Biochemist: An aspartate sits in a loop of the target, between an asparagine and an arginine. What surrounds it, and what are we starting from?

Structural biologist: It lies near a helical leucine and a strand valine on the ferredoxin subunit of a non-heme iron oxygenase from Gammaproteobacteria. Structures and outcomes here are computed, with binding judged by scoring modelled interfaces rather than by measurement.

Biochemist: The target sequence is: MTSKTPGKKPAEPLGEFTRFCPLADVPAGTRKALKMGDSWVLVINANDRLFAVAGLCSHQAKPLLNGRVRNCRITCPVHGARFDLATGEALDLPATKPIATYDLRVVDGWIEVCL

The starting antibody Fv is: VH: QVQLQESGPGLVAPSQSLSITCTVSGFSLDDYVVNWVRQPPGKGLEWLGMIWSEGDTYYNSALKSRLSISKDNSKSQVFLKMNSLHTDDTARYYCARQEFRALRYWGQGTTVTVSS VL: DIVLTQSPASLSASVGETVTITCRASGNAGDAVAWYQQKQGKSPQLLVYYASNLSDGVPSRFSGSGSGTQYSLKINSLQPDDFGSYYCQHADYVSTFGGGTKLEIK

Predicted structure:
């Protein structure tokens, strides 16, 4: 009964799913960032599981795109803060606030994200 | 060129342990998830477990107490161990590389017979 | 753990017919459903991944569809080479296969 996907919100999503990119663009071990509305969204394929997170670090809003991904965590390349990809939780200083995580699905060959 | 090849003991007695090696080439185990699947003669496919690129393992819930999956990235090998064998464990054993939550590349499989 | 109920268990059809095989999941599979063909004595071959994406080299007469708990594989204009067994799979932290469908061409 409980969700097996870490970082899934307990409440139903309030927004709509919007196409992000073709699934084939994000094979295992890769990532893609796109601006969706006013938000940068980073989709990461780690261990053949897809995550959608804020594209900017919660510490001073620096891009996460080139951050190292290891153990389903991303390291901000500017300040070295790490974030859990499933929950968005900040794991070490200087970041103290989580990054947003977004619901994600694959429909008709497209990755879709709900902001 | 992606290849996977299984190597196992062929014949094993009941109550003993099974060890199978999957040797891979054309890709790095640091980057991909590898699964183990078996198929008893004349029957369907049964998923056994997988090992993530980063080393985490997940197992078929019914078999978990008897299974162990490990790997050695430097040797390009993934290992399956199954304890306490019964004749029902007779099957063809496959390793397969996962891609987009599906098994795109399969080994040819190795047959293991559990018999006195 | 999600259980997949695949139907029918066996199917006979003529060359040129269209057939559909179904796979029902006991819970939402999130479109992480794959379909495989296995010819006798051979390893399975991937046909469809993520419910509807055709694997490279698979003829376009194969198609996958579905969402949530209901998934289907459709084979248009059956060819003699399509004889064999077909399996659905859901991949998550624990993966499962459907029981299989044996397709015989008449």
């Amino acid at each position: 009964m409980t969700s097996k996907t870490p970082g899934k919100k307990p409440a139903e999503p309030l927004g709509e799913f919007t196409r992000f990119c073709p699934l084939a663009d994000v094979p295992a071990g890769t990532r893609k960032a796109l601006k969706m509305g006013d938000s940068w969204v980073l989709v990461i394929n780690a261990n053949d599981r897809l995550f959608a997170v804020a594209g900017l670090c919660s510490h001073q809003a620096k891009p996460l795109l080139n951050g190292r991904v290891r153990n389903c965590r991303i390291t901000c390349p500017v300040h070295g803060a790490r974030f859990d990809l499933a929950t968005g939780e900040a794991l070490d200083l200087p970041a103290t606030k989580p990054i947003a995580t977004y619901d994600l699905r694959v429909v008709d060959g497209w990755i879709e994200v709900c902001l | 060129q992606v290849q996977l090849q299984e190597s196992g003991p062929g014949l094993v007695a009941p109550s003993q342990s099974l060890s199978i090696t999957c040797t891979v080439s054309g890709f790095s185990l640091d980057d991909y998830v590898v699964n183990w699947v078996r198929q008893p003669p004349g029957k369907g496919l049964e998923w056994l477990g997988m090992i993530w690129s980063e080393g985490d393992t997940y197992y078929n819930s019914a078999l978990k107490s008897r299974l162990s999956i490990s790997k050695d990235n430097s040797k390009s090998q993934v290992f399956l161990k199954m304890n306490s064998l019964h004749t029902d464990d007779t099957a063809r054993y496959y390793c397969a590389r996962q891609e987009f939550r599906a098994l795109r590349y399969w080994g040819q499989g190795t047959t293991v017979t559990v018999s006195s | 753990d999600i259980v997949l109920t695949q139907s029918p268990a066996s199917l006979s059809a003529s060359v040129g017919e269209t057939v559909t095989i179904t796979c029902r999941a006991s819970g939402n599979a999130g479109d992480a459903v794959a379909w495989y063909q296995q010819k006798q004595g051979k390893s399975p071959q991937l046909l469809v991944y993520y419910a509807s994406n055709l694997s490279d080299g698979v003829p376009s007469r194969f198609s996958g569809s579905g969402s949530g708990t209901q998934y289907s594989l459709k084979i248009n204009s059956l060819q003699p080479d399509d004889f064999g067994s077909y399996y659905c799979q859901h991949a998550d932290y624990v993966s499962t296969f459907g029981g299989g469908t044996k397709l015989e061409i008449k």

I number each chain sequentially, marking heavy-chain residues HC and light-chain residues LC; unmarked residues are the target's. Round one combines HC E54L and LC S52I. What do the originals touch?

Structural biologist: HC Glu54, in CDR-H2, hydrogen-bonds to Asn47 and the Asn71 backbone and rests against Arg70. LC Ser52 only grazes Asp108. The pair comes out behind in the prediction, with no reliable pose. Leucine's side chain cannot hydrogen-bond, a plausible cause, though the substitutions are not separated.

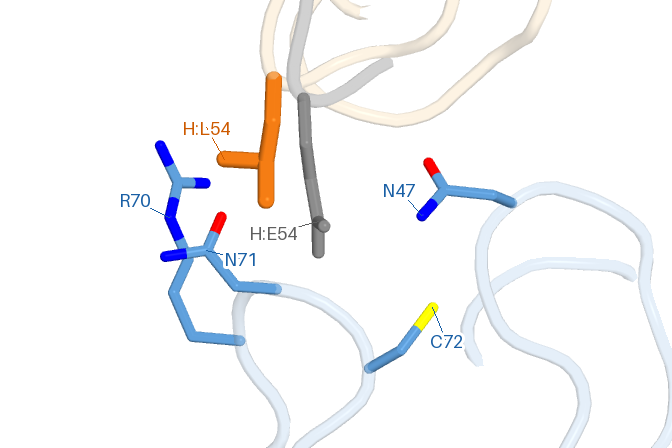
HC E54L overlaid on the parent's pose near Asn47, Arg70 and Asn71, with the old side chain gray, the new one orange and target residues blue. The close-ups each come from a single predicted structure, whose polar contacts are dashed; the text follows the consensus of the predictions, so the two can differ.

Biochemist: What about HC W52Y with HC F100W?

Structural biologist: HC Trp52 lies against Asn47, Arg49 and Cys72. HC Phe100, in CDR-H3, covers Leu23 and Pro27 while its backbone hydrogen-bonds to Asp48. The prediction is essentially unchanged, so the parent stays. The tyrosine keeps only Asn47, and the tryptophan keeps Leu23 and Asp48. New CDR-L2 contacts with Leu50 and Val106 may offset the losses.

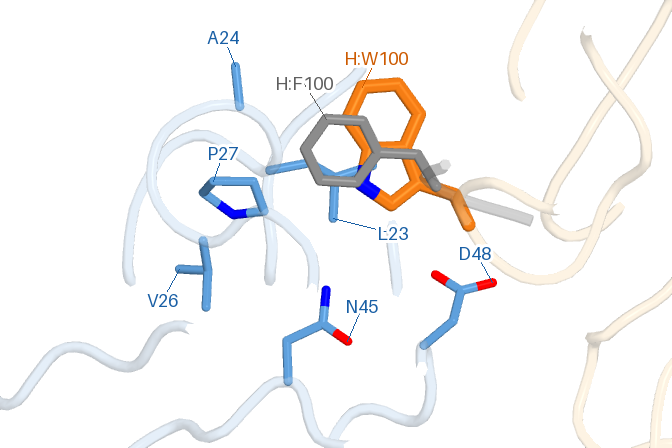
HC F100W beside Leu23, Pro27 and Asp48.

Biochemist: Next come HC V33L, HC E54D, HC F100L and LC Y93F.

Structural biologist: HC Val33 touches Asn47, HC Glu54 bonds to Asn47 and Asn71, HC Phe100 covers Leu23, and LC Tyr93 packs and hydrogen-bonds with Arg49. This is a far poorer predicted binder, and no dependable pose emerges. Losing a ring at HC 100 and a hydroxyl at LC 93 could both contribute.

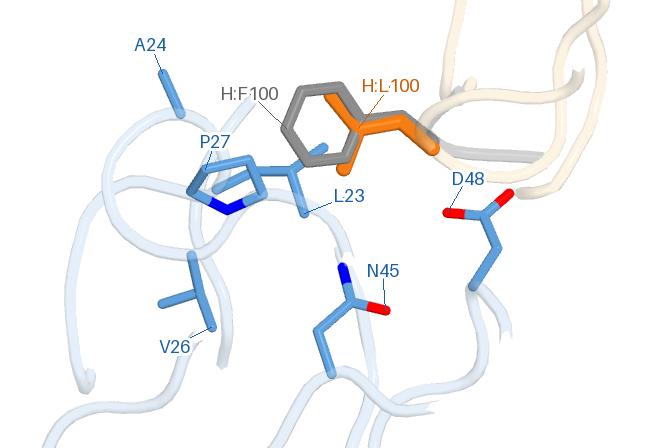
HC F100L overlaid on the parent's pose near Leu23, Pro27 and Asp48.

Biochemist: And HC E54H alone?

Structural biologist: That replaces the glutamate reaching Asn47, Arg70 and Asn71, and it is expected to hurt. Histidine merely brushes Asn47. This polar patch, with its arginine, seems to prefer a carboxylate.

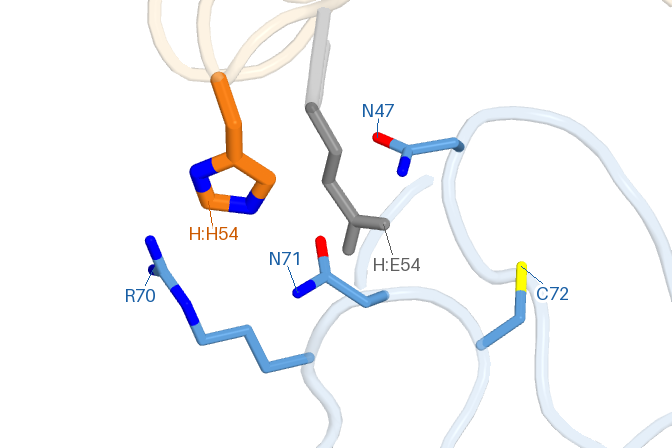
HC E54H near Asn47, Arg70 and Asn71.

Biochemist: How do HC S53L, HC E54D and LC D92E fare?

Structural biologist: HC Ser53 hydrogen-bonds to Asn47 through side chain and backbone, next to that same glutamate. LC Asp92 forms a salt bridge with Arg49. The variant scores level with the parent. Leucine keeps the backbone bond and packs against Ala28 and Asn47, aspartate bonds only to Asn47, and the salt bridge survives. Retaining both acids may explain the tolerance.

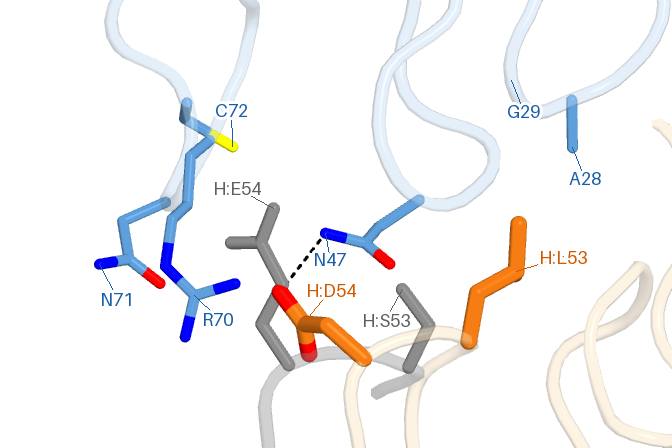
HC E54D and HC S53L near Ala28, Asn47 and Arg70.

Biochemist: What does HC F100N do?

Structural biologist: It removes the ring over Leu23 and Pro27. Binding is predicted to be much weaker, and the model finds no convincing placement. A small polar amide is presumably poor cover for that hydrophobic surface.

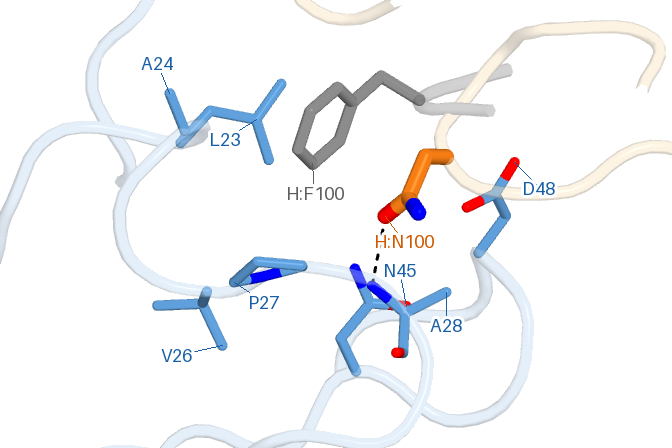
HC F100N near Leu23, Pro27 and Asp48.

Biochemist: And HC W52Q?

Structural biologist: The tryptophan spans Asn47, Arg49 and Cys72. Its replacement comes out ahead in the prediction and becomes the parent. Glutamine touches only Asn47, so added contact is not the explanation. Perhaps a slimmer, polar side chain fits this polar loop more comfortably.

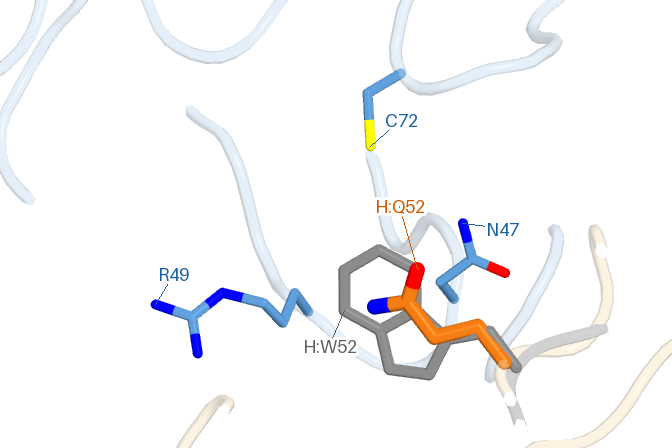
HC W52Q beside Asn47, Arg49 and Cys72.

Biochemist: Round eight pairs HC E99Q with HC F100Y.

Structural biologist: HC Glu99 skims Asp48, while HC Phe100 still covers Leu23 and Pro27. The pair is predicted to bind more tightly, and both are carried forward. Tyrosine keeps Leu23 and the backbone bond to Asp48. LC Asn53 gains packing with Val106, while LC Tyr49 eases off Leu23. Glutamine still just skims Asp48, but removing a negative charge there may reduce repulsion. Either substitution could be responsible.

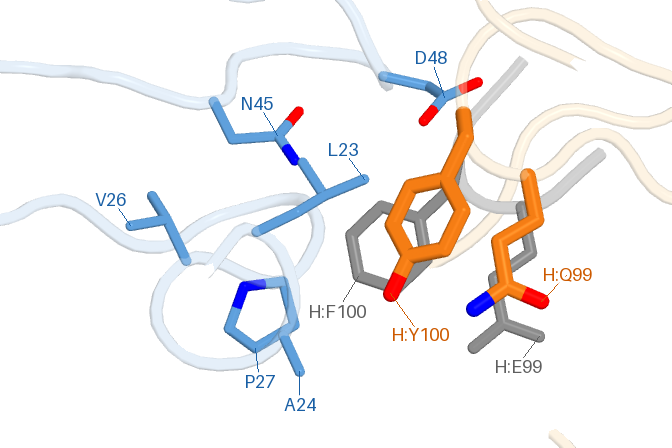
HC F100Y and HC E99Q near Leu23, Pro27 and Asp48.

Biochemist: Suppose we take HC D31K, HC Y100N, LC Y50W and LC N53I?

Structural biologist: HC Asp31 grazes Ala28, and HC Tyr100 covers Leu23. LC Tyr50 lies against Leu23, Leu50 and Val106, and LC Asn53 hydrogen-bonds to the backbone of Val106, Asp108 and Gly109. The set is greatly inferior by the score. Both aromatic contacts with Leu23 disappear, and isoleucine cannot replace the amide's bonds. HC F100N has already scored badly alone, so the LC share is uncertain.

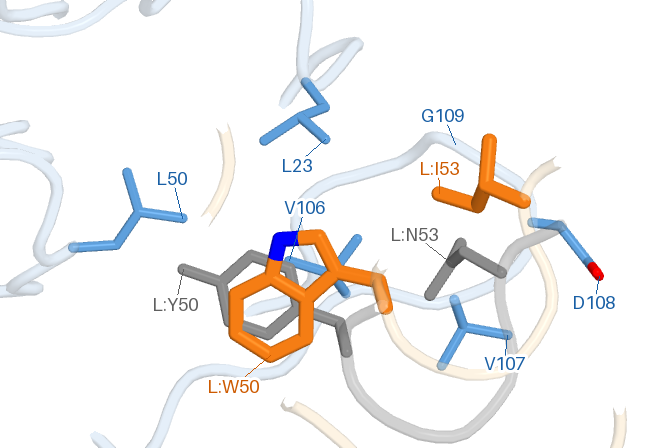
LC N53I and LC Y50W near Leu23, Val106, Asp108 and Gly109.

Biochemist: What of HC Q99E, HC Y100F and HC R101G?

Structural biologist: HC Gln99 is barely in touch with Asp48. HC Tyr100, over Leu23, and HC Arg101 both bond to that aspartate through their backbones, though the arginine sits near the like-charged Arg49. This falls far behind in the prediction, without a trustworthy pose. It undoes round eight, and glycine may also loosen the loop that holds Asp48.

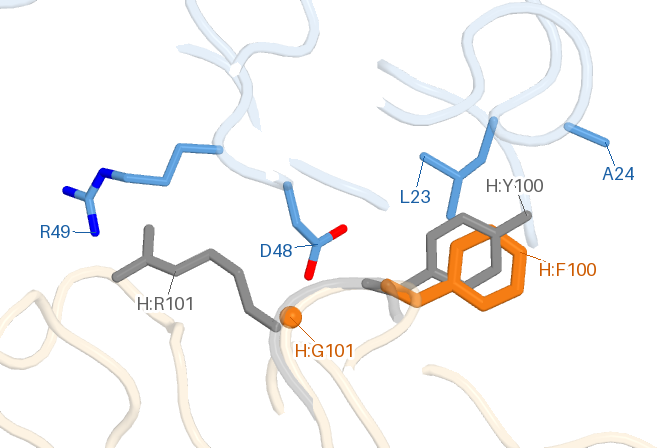
HC Y100F and HC R101G overlaid on the parent's pose near Leu23, Asp48 and Arg49.

Biochemist: Then HC Y100F with LC S52T and LC D92N?

Structural biologist: HC Tyr100 meets Leu23 and Asp48, LC Ser52 now grazes Val106, and LC Asp92 pairs with Arg49. Weaker binding is predicted. Phenylalanine and threonine preserve the old contacts, but asparagine reduces the salt bridge to a hydrogen bond. The lost charge is a reasonable suspect, though the missing tyrosine hydroxyl could matter too.

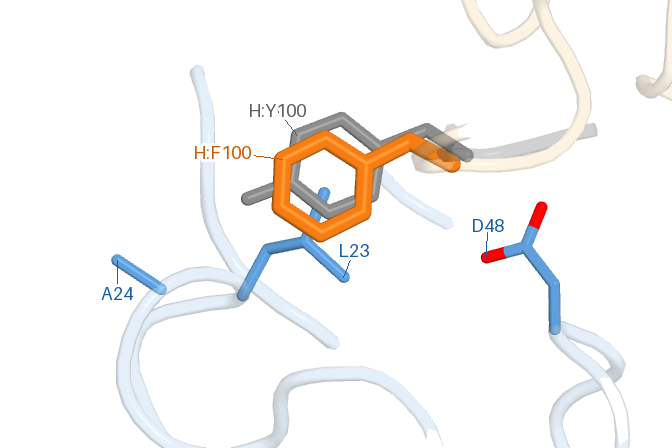
HC Y100F beside Leu23, Ala24 and Asp48.

Biochemist: How about HC D31Q, HC D56G, HC R101N and LC D92S?

Structural biologist: HC Asp31 and HC Asp56 lightly touch Ala28 and Asn71, respectively. HC Arg101 holds Asp48, and LC Asp92 holds Arg49. Together the substitutions are expected to hurt badly. Asparagine retains the backbone bond, but serine hardly reaches Arg49, and LC Tyr93 loses its hydrogen bond there. Giving up charges complementary to Asp48 and Arg49 probably costs the design.

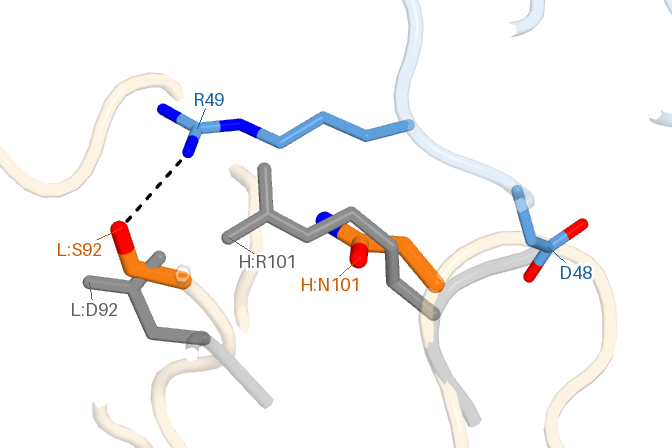
HC R101N and LC D92S near Asp48 and Arg49.

Biochemist: Round thirteen has HC Q52N, HC S53L and LC S52T.

Structural biologist: HC Gln52 rests on Asn47, HC Ser53 hydrogen-bonds to it, and LC Ser52 brushes Val106. The result is a better predicted binder, and it takes over as parent. Asparagine stays on Asn47, and threonine still only brushes Val106. Leucine packs against Ala28 and Asn47, keeping the backbone bond, and HC Arg101 settles against Asp48. The added packing may help, but HC S53L also belongs to the level result in round five, so it cannot take sole credit.

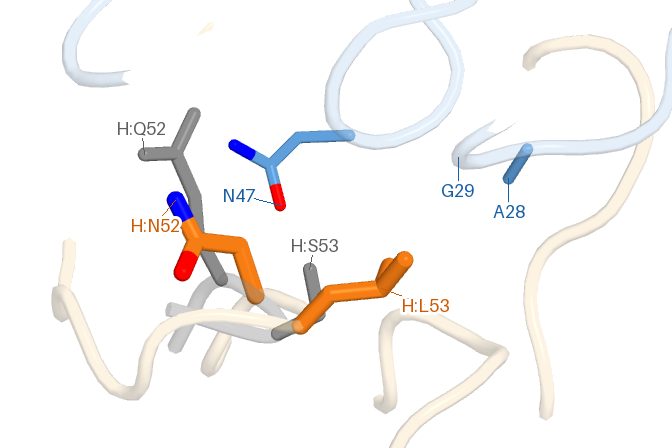
HC S53L and HC Q52N beside Ala28, Gly29 and Asn47.

Biochemist: What happens with HC N52A, HC L53F, LC Y49R and LC Y50F?

Structural biologist: HC Asn52 and HC Leu53 both contact Asn47, the leucine also reaching Ala28. LC Tyr49, in the framework, grazes Leu23, while LC Tyr50 packs against Leu23 and Val106. By the score this is far inferior, and its placement is unresolved. Reshaping the contacts around Asn47 and putting a charge near Leu23 are both possible causes.

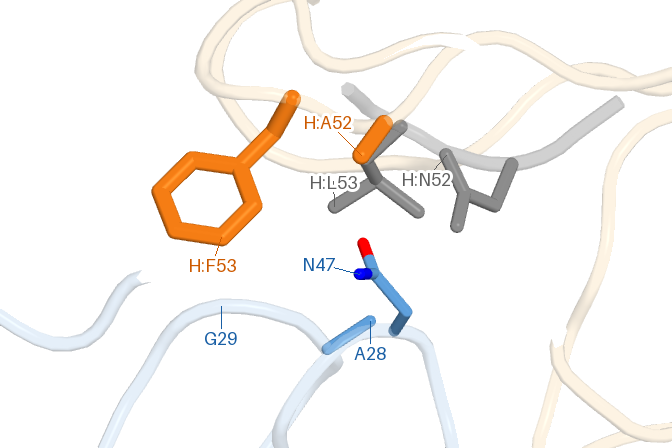
HC L53F and HC N52A near Ala28, Gly29 and Asn47.

Biochemist: And LC V94I?

Structural biologist: This CDR-L3 valine has no lasting contact with the target. The prediction scarcely moves, and the parent stands. Isoleucine makes no steady contact either, so the extra carbon apparently has nothing to engage.

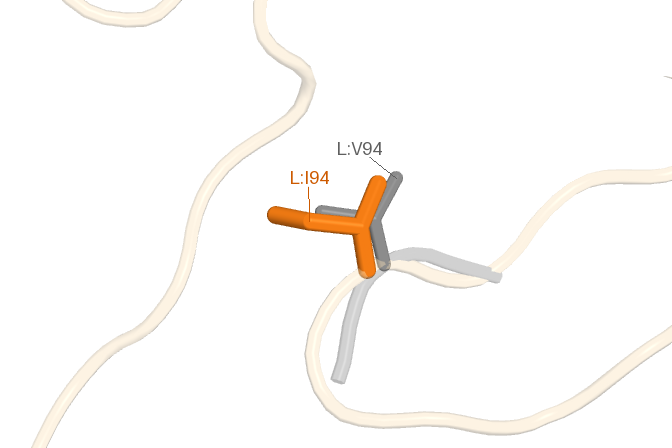
LC V94I, with no target residue close enough to draw.

Biochemist: What about HC D30T, LC A29I, LC A91Q and LC Y93N?

Structural biologist: Only LC Tyr93 engages the target steadily, packing and hydrogen-bonding with Arg49. The combination is superior by the score and is kept. Asparagine retains the packing but not the bond, and the other new residues make no stable contact. Elsewhere, HC Gln98 packs against Asp48, and LC Asp31 meets Arg105 and hydrogen-bonds to the Val106 backbone. The loops may be repositioned indirectly, but the contacts do not reveal which substitution is responsible.

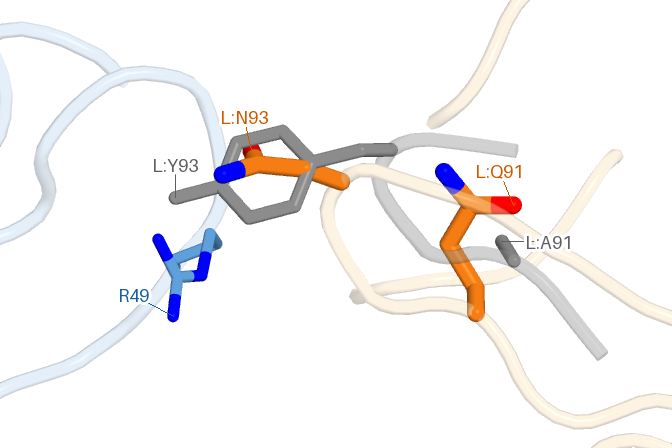
LC Y93N and LC A91Q near Arg49.

Biochemist: Which design is best overall?

Structural biologist: That one, with a confidently modelled interface and far tighter predicted binding than the start. It carries HC D30T, W52N, S53L, E99Q and F100Y, plus LC A29I, S52T, A91Q and Y93N.

Its sequence is: VH: QVQLQESGPGLVAPSQSLSITCTVSGFSLTDYVVNWVRQPPGKGLEWLGMINLEGDTYYNSALKSRLSISKDNSKSQVFLKMNSLHTDDTARYYCARQQYRALRYWGQGTTVTVSS VL: DIVLTQSPASLSASVGETVTITCRASGNIGDAVAWYQQKQGKSPQLLVYYATNLSDGVPSRFSGSGSGTQYSLKINSLQPDDFGSYYCQHQDNVSTFGGGTKLEIK

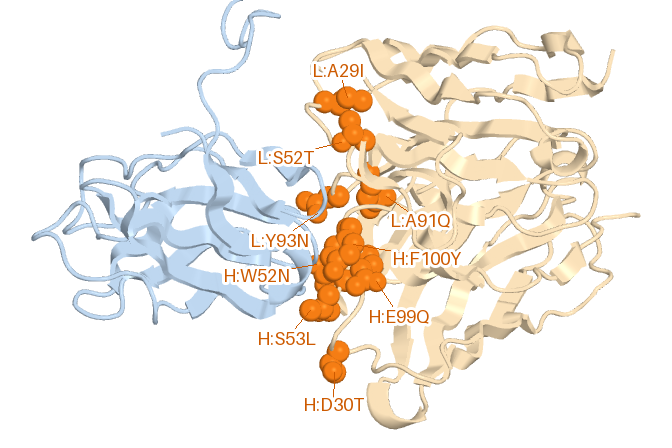
The final complex, with the target pale blue, the binder pale orange and side chains that differ from the start as orange spheres.

Biochemist: So what does this target want from a binder?

Structural biologist: The predictions favor a close hold on Asn47, Asp48 and Arg49. Around Asn47, that means an amide at HC 52, an acid at HC 54 and, with less certainty, leucine at HC 53. Asp48 takes hydrogen bonds from HC Gln98 and the backbones of HC Tyr100 and HC Arg101, preferably with a neutral HC 99 nearby. Arg49 favors an acid at LC 92.

On the hydrophobic side, Leu23 favors an aromatic ring at HC 100, and LC Tyr50 bridges it to Val106. LC Asn53 and LC Asp31 supply polar partners for the backbone at and around Val106.

The clearest things to avoid, each tested alone, are asparagine at HC 100 and histidine at HC 54; tryptophan at HC 52 also trails glutamine. On evidence from combined substitutions only, the predictions discourage removing the charge at LC 92, the arginine at HC 101 or the amide at LC 53.